# Nanobody variants against bacterial YajA

Target, the bacterial protein YajA: MTIENTPENIKKLRKKIGLTQTECGEIFGVGLSTWQKKEAKTHNQLNLSKGEFEYLLLLAGEHPDYVLCKRNSDSGNN

Starting binder, a nanobody (VHH) numbered sequentially along its chain: QLQLVETGGGLVKPGGSLRLSCVVSGFRLFNHRMAWVRQAPGKELEWVSSIFDFLDIIYYEDSVKGRFTISTDNAKNTLYLQMSSLKPEDTAVYYCARRDMTNDSPSDYELHWGQGTQVTVSS

Backbone model:
Amino acid sequence: MTIENTPENIKKLRKKIGLTQTECGEIFGVGLSTWQKKEAKTHNQLNLSKGEFEYLLLLAGEHPDYVLCKRNSDSGNN
Amino acid sequence: QLQLVETGGGLVKPGGSLRLSCVVSGFRLFNHRMAWVRQAPGKELEWVSSIFDFLDIIYYEDSVKGRFTISTDNAKNTLYLQMSSLKPEDTAVYYCARRDMTNDSPSDYELHWGQGTQVTVSS
């Protein structure tokens, strides 16, 4: 609805979060070169998968319906 | 609208400890890389530590490793810097900052920072 899964928006979301491309590769389980291709202006088949893009939106605080919350330390108190 | 407010600075003897706090409003610190930076008199800004809390990505400048600990309390939207074994060379104004990247280069970023809190370490 609001933010489309495009290389330009993927780059914008990463920069807003303050992550390097290397860090995004580590987060999404790909190499630096592969991550860079997801941000390159090319055919749209180089975009993130739907699930990956939803996760990126959540990381950036831009998801229209949900926010991420970290489990409190009390849930890990055992 | 963005506000970062640092507190906890003061005068302390060498070897002492302080805990700095930074209360953040206008954004969730959880979704951003946060940092402590400092500026000593007559010197340029120096990175001290950074944290991306969601993924536990934490960095420290070599000169503070083992002495300083960065942490967060997301319920209070607050960033902390626990400083111990303080040295005179740690004397500076300490700033809480949010780091946004402006480019793909790690050295190209924009800081959104508070007014700072003075830390003075002197015998």

All structures and binding effects described here come from computation, and none has been measured in an experiment.

1. Predicted binding affinity following D104E, in the binder's CDR3, turns out lower than that of the starting sequence. The edit keeps the negative charge and lengthens the side chain by one methylene group. Neither sequence can be placed reliably on the target, so contacts cannot explain the difference. The starting binder remains the parent sequence, meaning the best so far and the one that receives the next edit.

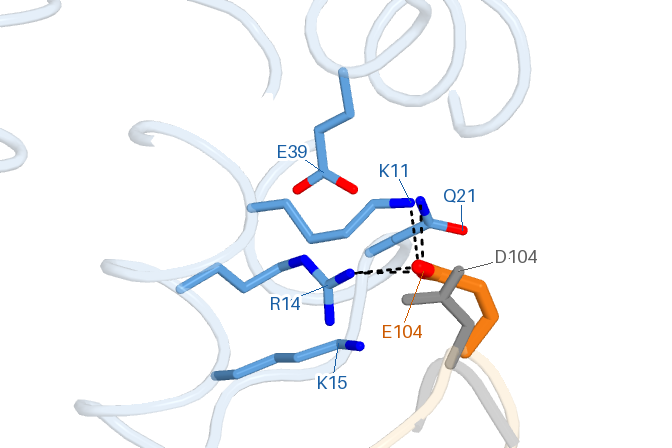
Binder edit D104E, with the old side chain in gray, the new one in orange and target residues K11, R14, K15, Q21 and E39 in blue. Only one of the repeated predictions is pictured each time, with dashes for its possible hydrogen bonds; only those that persist from model to model count as bonds in the text.

2. Assuming the binder acquires F30N and N31P in CDR1, the complex is predicted to be less stable. An aromatic ring gives way to a small amide at position 30, while proline removes an amide side chain and restricts the backbone at 31. The binding geometry is uncertain both before and after, and either edit could be responsible. Neither is kept.

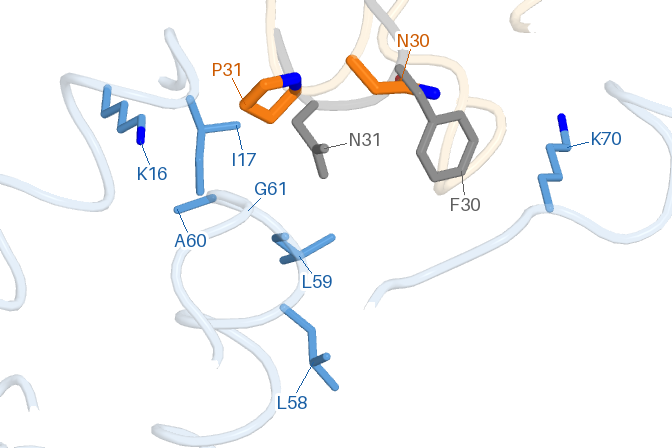
Binder edits F30N and N31P, with target residues K16, I17, L58, L59, A60, G61 and K70.

3. In the event of N31A in CDR1 and F52L in CDR2, affinity for the target is expected to decrease. Alanine has no side-chain group for hydrogen bonding, and leucine stays hydrophobic but lacks the flat ring of phenylalanine. Without a dependable model of the complex, the loss cannot be traced to either position. The parent sequence is unchanged.

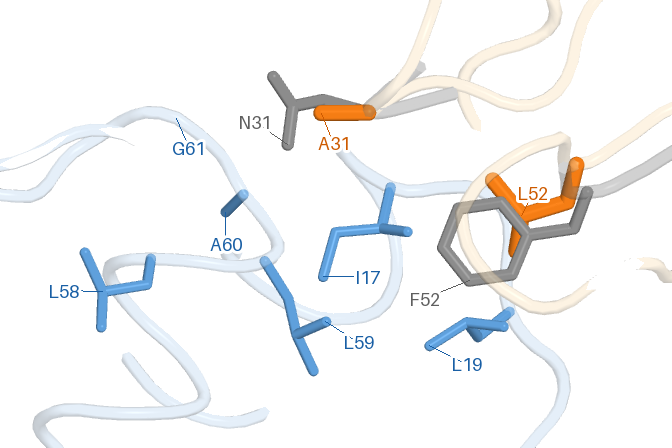
Binder edits N31A and F52L, with target residues I17, L19, L58, L59, A60 and G61.

4. If the binder undergoes H32F in CDR1, its complex with the target is predicted to form less readily. Phenylalanine keeps a ring at this position but lacks the hydrogen-bonding nitrogens of histidine. The binder's placement is still unresolved, so no particular contact accounts for the result. The edit is dropped.

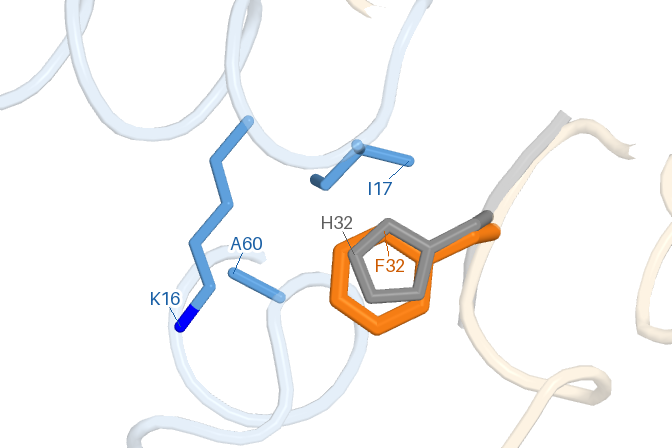
Binder edit H32F, with target residues K16, I17 and A60.

5. Were the binder to take on F52Y in CDR2, the predicted result would be an improvement in binding. The model now settles on a defined complex. The ring of binder Y52 lies against target I17 and L19, and the residue forms a hydrogen bond to the backbone of target L59. Tyrosine differs from phenylalanine only by a hydroxyl, so that group probably helps to fix the ring in place on this hydrophobic patch. F52Y enters the parent sequence.

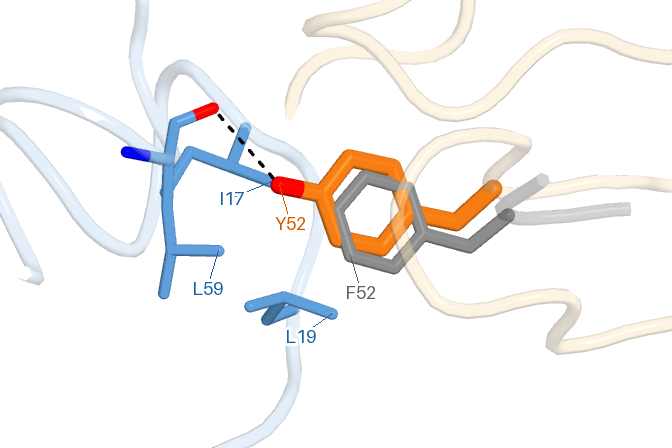
Binder edit F52Y, with target residues I17, L19 and L59.

6. Change: H32W in CDR1. Predicted effect on the binder's hold on the target: looser. In the parent sequence, H32 rests against target K16, a helix residue, and hydrogen-bonds to its backbone. With tryptophan, the complex is no longer well defined. The larger double ring may be hard to accommodate in the space histidine occupies, although no reliable structure shows a clash. H32 stays.

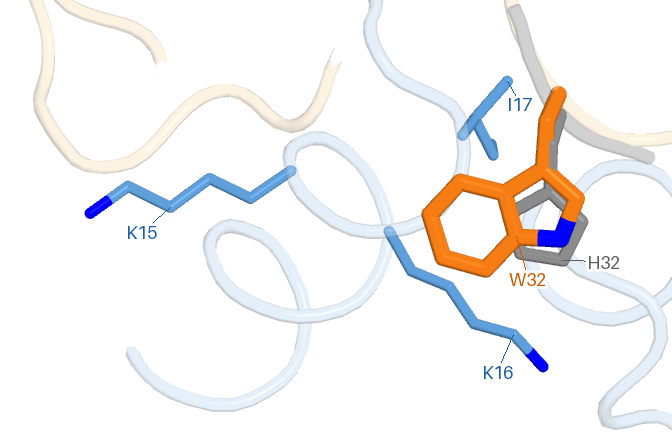
Binder edit H32W, with target residues K15, K16 and I17.

7. Computed binding affinity following L55I in CDR2 turns out far lower. Binder L55 sits against target I27 and L59, both hydrophobic helix residues, whereas the isoleucine design cannot be positioned with any certainty. The two side chains are alike in size and hydrophobicity, which points to shape as the cause. Isoleucine branches next to the backbone and may fail to reach the surface that leucine covers. The parent sequence keeps L55.

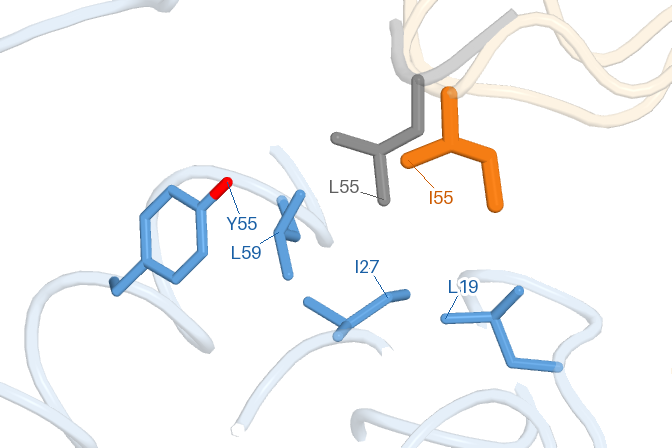
Binder edit L55I, with target residues L19, I27, Y55 and L59.

8. Assuming the binder acquires F54D in CDR2, the modelled complex will be far less stable. Binder F54 covers a hydrophobic patch made of target Y55, L59 and L68. With aspartate there, no reliable binding arrangement emerges. A short, charged side chain offers little nonpolar surface and is costly to remove from water, which probably makes it a poor partner for this patch. The edit is not carried forward.

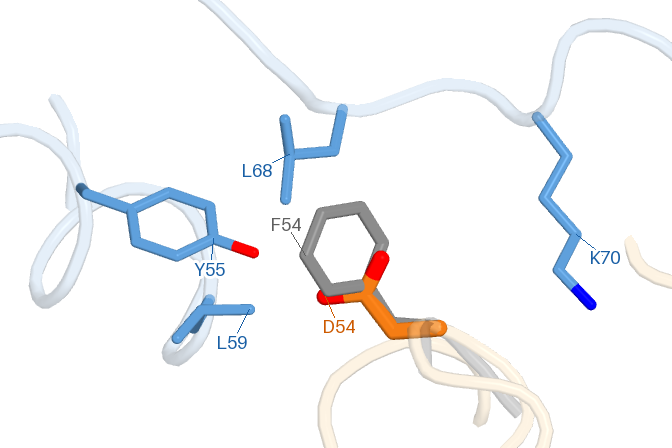
Binder edit F54D, with target residues Y55, L59, L68 and K70.

9. In the event of N31I in CDR1 and Y52V in CDR2, affinity is predicted to decrease sharply. In the parent sequence, N31 hydrogen-bonds to the backbone of target L58 and L59 and lies against target A60 and G61. Binder Y52 also bonds to the target L59 backbone while covering target I17 and L19. Neither new side chain can form hydrogen bonds, and valine has much less reach than tyrosine. This may be why the complex loses its definition, though the share of each edit is unknown. Both are dropped.

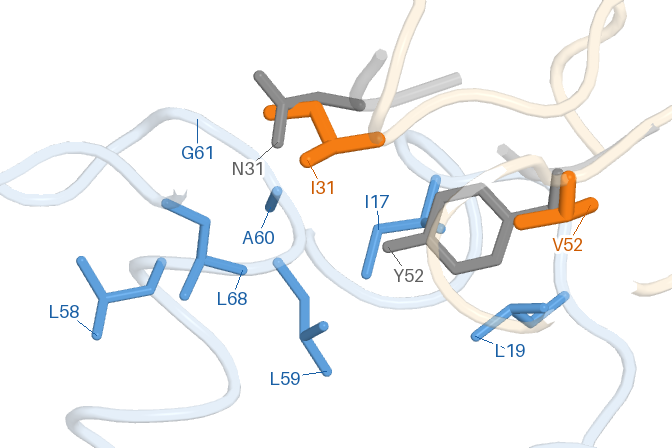
Binder edits N31I and Y52V, with target residues I17, L19, L58, L59, A60, G61 and L68.

10. If the binder undergoes N103G in CDR3, its complex is expected to form far more readily. The position itself does little at the interface: N103 only grazes target K15, and G103 only grazes target R14 and K15. The gains appear elsewhere. Binder Y52 now also leans on target L59, binder F54 reaches target L58, and binder R99 hydrogen-bonds to the backbone of target G18. Glycine permits backbone angles that other residues disfavor, so it may let CDR3 adopt a shape that seats the whole binder better. N103G joins F52Y in the parent sequence.

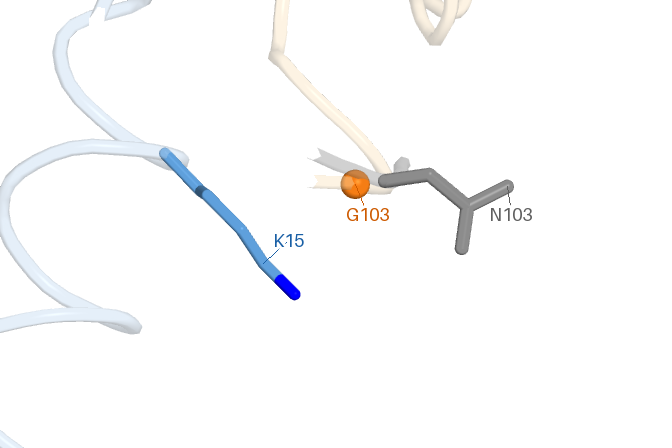
Binder edit N103G, with target residue K15.

11. Were the binder to take on R33T in CDR1 and D53E in CDR2, the computed result would be a loss of binding. Binder T33 preserves the contacts of R33 with target I17 and G18 and adds a hydrogen bond to the I17 backbone, but it gives up the salt bridge to target E23. Binder E53 holds target K70 as D53 does, through a backbone hydrogen bond and a salt bridge. Nearby, binder F30 loses contact with target K70, and binder N31 and F54 both let go of target L58. The missing charge pair is a plausible cause, but the longer acid at 53 could also displace its neighbors. Neither edit is kept.

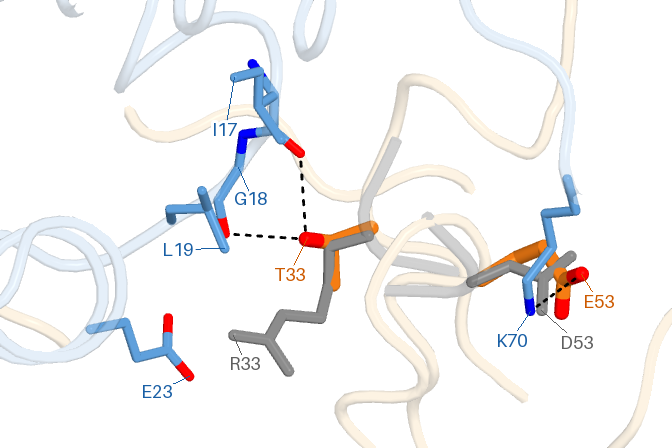
Binder edits R33T and D53E, with target residues I17, G18, L19, E23 and K70.

12. Change: R99T in CDR3. Modelled effect on the binder's hold on the target: far looser. Binder R99 hydrogen-bonds to the backbone of G18, in a target loop, while T99 only brushes target K16, I17 and G18. Binder F54 also loses target L58, and a new contact between binder F30 and target L68 does not compensate. Threonine is probably too short to make the bond that arginine supplies, and it removes a positive charge as well. R99 stays.

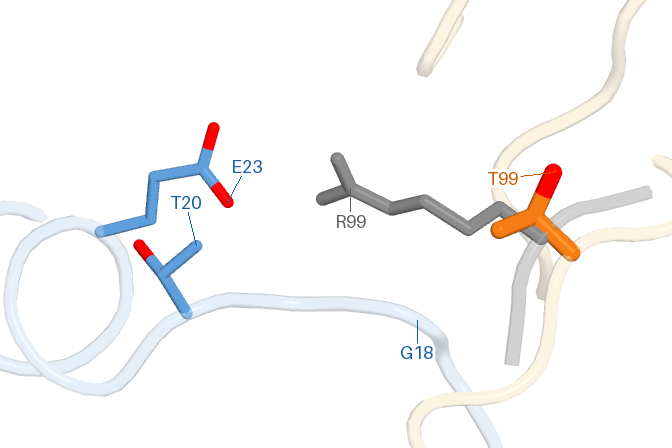
Binder edit R99T, with target residues G18, T20 and E23.

13. Predicted binding affinity following D56W and Y59R, both in CDR2, turns out far lower. In the parent sequence, D56 forms a salt bridge with target K70, and Y59 makes only marginal contact with target E23. Tryptophan removes that charge pair and adds considerable bulk. Arginine could in principle pair with target E23, but the design yields no trustworthy structure in which to check. The effects of the two edits cannot be separated, and both are discarded.

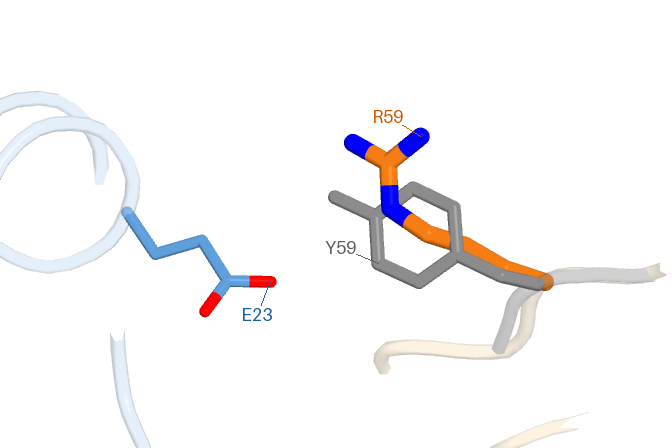
Binder edit Y59R, with the variant laid onto the pose of the parent sequence and target residue E23 drawn.

14. Assuming the binder acquires F54V in CDR2 and D100T in CDR3, the complex is predicted to be far more stable. Binder V54 still meets target L59 and L68 but, unlike F54, does not reach target Y55 or L58. Binder T100, like D100, only skims target K15, K16 and G18. Around them, binder F30 gains contact with target L68, binder R99 forms a salt bridge with target E23, and binder M101 settles against target L19. Binder R33 loses its hydrogen bond to target G18, and binder Y52 its nonpolar contact with target L59. Since the edited residues gain no contacts themselves, the benefit may come from a reseating of the loops, and neither edit can be credited alone. Both enter the parent sequence.

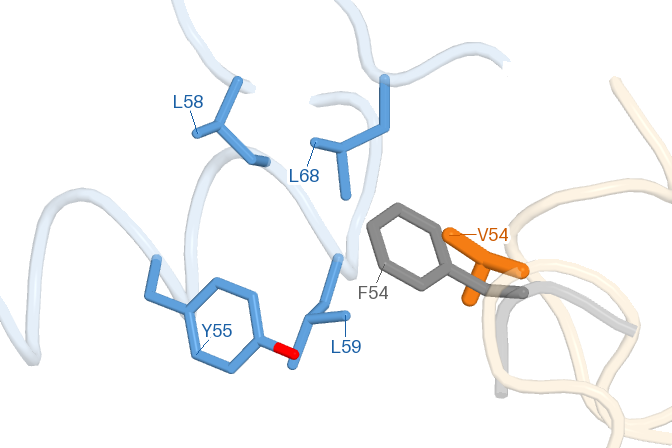
Binder edit F54V, with target residues Y55, L58, L59 and L68.

15. In the event of H32F in CDR1, now on this parent sequence, predicted affinity stays about the same. Binder F32 gives up the histidine's hydrogen bond to the backbone of target K16, remains against that residue and also meets target I17. The added nonpolar contact may offset the lost bond. The same edit is unfavorable in design 4, which suggests that its effect depends on the rest of the binder. With no clear gain, H32 is retained.

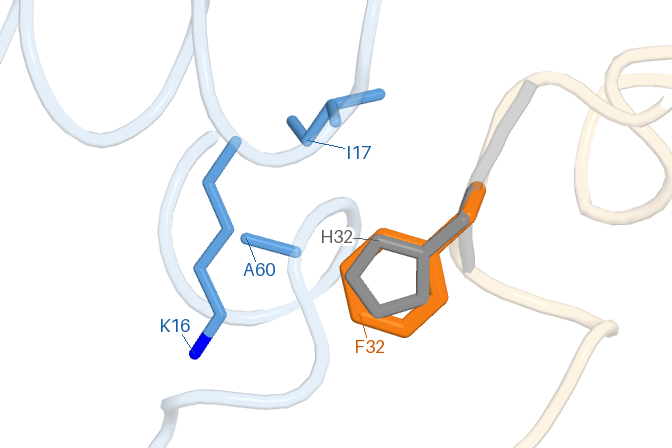
Binder edit H32F, with target residues K16, I17 and A60.

16. If the binder undergoes M101G in CDR3, its complex is expected to form less readily. The hydrogen bond between the backbones of binder residue 101 and target K15 survives, but the methionine's packing against target K15, G18 and L19 disappears. Binder V54 also comes away from target L59 and L68, and binder R99 loses its bond to target G18. New hydrogen bonds from binder R33 to target G18 and from binder Y59 to target E23 do not make up the difference. Methionine therefore seems both to cover the target surface and to steady the wider interface. M101 stays.

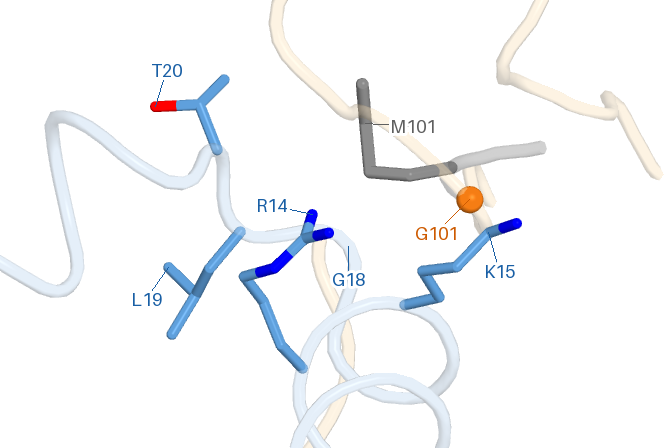
Binder edit M101G, with target residues R14, K15, G18, L19 and T20.

17. Were the binder to take on R33H in CDR1 and R99H in CDR3, the predicted result would be a loss of binding. In the parent sequence, both arginines form salt bridges with target E23, and neither histidine does so. Binder H33 keeps the contacts with target I17 and G18 and adds a hydrogen bond to the G18 backbone, while H99 loses its own bond there and scarcely reaches either residue. Binder V54 also loses target L68, and binder M101 loses target L19. Histidine is shorter than arginine and mostly neutral, so leaving target E23 unpaired is a likely cost. Both arginines are retained.

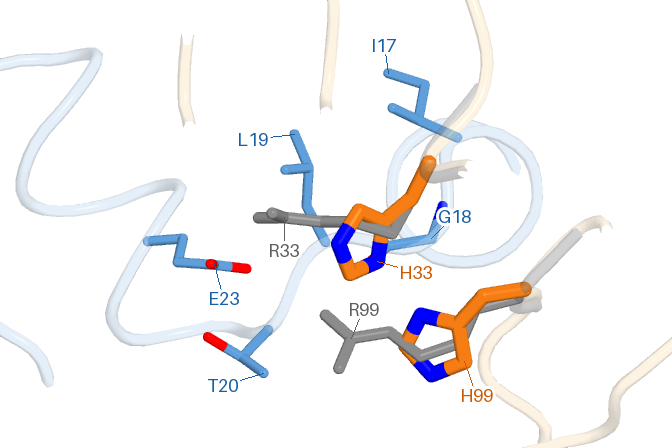
Binder edits R33H and R99H, with target residues I17, G18, L19, T20 and E23.

18. Change: V54E and I57R, both in CDR2. Predicted effect on the binder's hold on the target: looser. Binder E54 still lies against target L59 and L68, presumably through its methylene groups, but brings a charge to that hydrophobic patch. Binder R57 trades the isoleucine's contact with target I27 for a salt bridge to target E26. Binder R28 and R33 gain hydrogen bonds to the backbone of target L68 and G18, respectively. However, binder N31 loses its bond to target L58 and its contact with target G61, and binder Y52 loses its bond to target L59. The new polar contacts seem to be worth less than those they displace, though either edit could be responsible. Neither is kept.

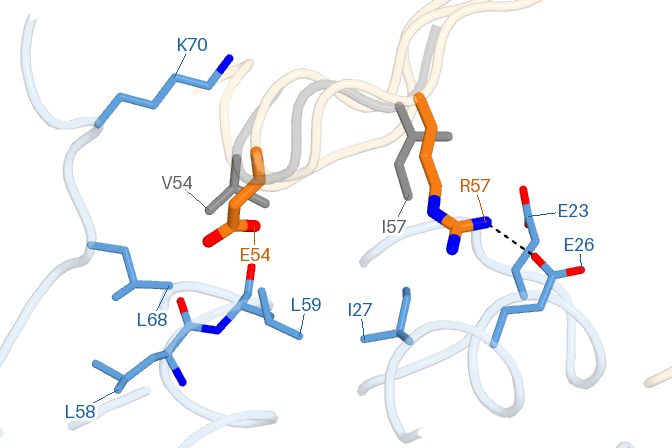
Binder edits V54E and I57R, with target residues E23, E26, I27, L58, L59, L68 and K70.

Design 14 is the best of the series. It carries F52Y, F54V, D100T and N103G, has a confidently modelled interface, and is predicted to bind far better than the starting sequence.

Its sequence: QLQLVETGGGLVKPGGSLRLSCVVSGFRLFNHRMAWVRQAPGKELEWVSSIYDVLDIIYYEDSVKGRFTISTDNAKNTLYLQMSSLKPEDTAVYYCARRTMTGDSPSDYELHWGQGTQVTVSS

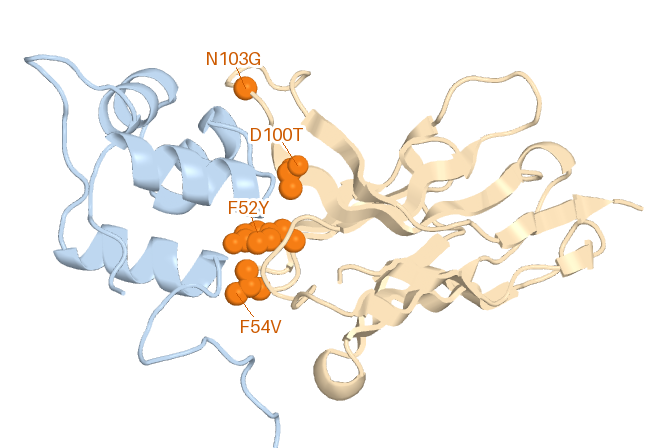
The whole final complex, with the target in pale blue, the binder in pale orange and the side chains that differ from the start as orange spheres.

Against YajA, the predictions favor a binder that covers the target's hydrophobic surface with closely fitting side chains and hydrogen-bonds to its exposed backbone. Tyrosine at binder position 52 does both, at target I17, L19 and L59. Binder F30, V54, L55 and I57 together cover target I27, L59 and L68, while binder M101 lies along target K15, G18 and L19. The small amide of binder N31 suits the backbone of target L58 and L59, and binder position 32 accepts histidine or, in the best design, phenylalanine.

The predictions also favor matching charges around this surface. Long, positive side chains at binder positions 33 and 99 pair with target E23. Binder D53 and D56 pair with target K70, and binder D104 pairs with target K11 and R14 despite lying near the like charge of target E39. Glycine at binder position 103 is favored, as is valine at 54 combined with threonine at 100, apparently for the way they let other residues sit.

The single edits that the predictions argue against are aspartate at binder position 54, isoleucine at 55, tryptophan at 32, threonine at 99, glycine at 101 and, in the starting sequence, glutamate at 104. Replacing binder N31, R33 or D56, or removing the ring at 52, also looks unfavorable, although that evidence comes only from paired edits.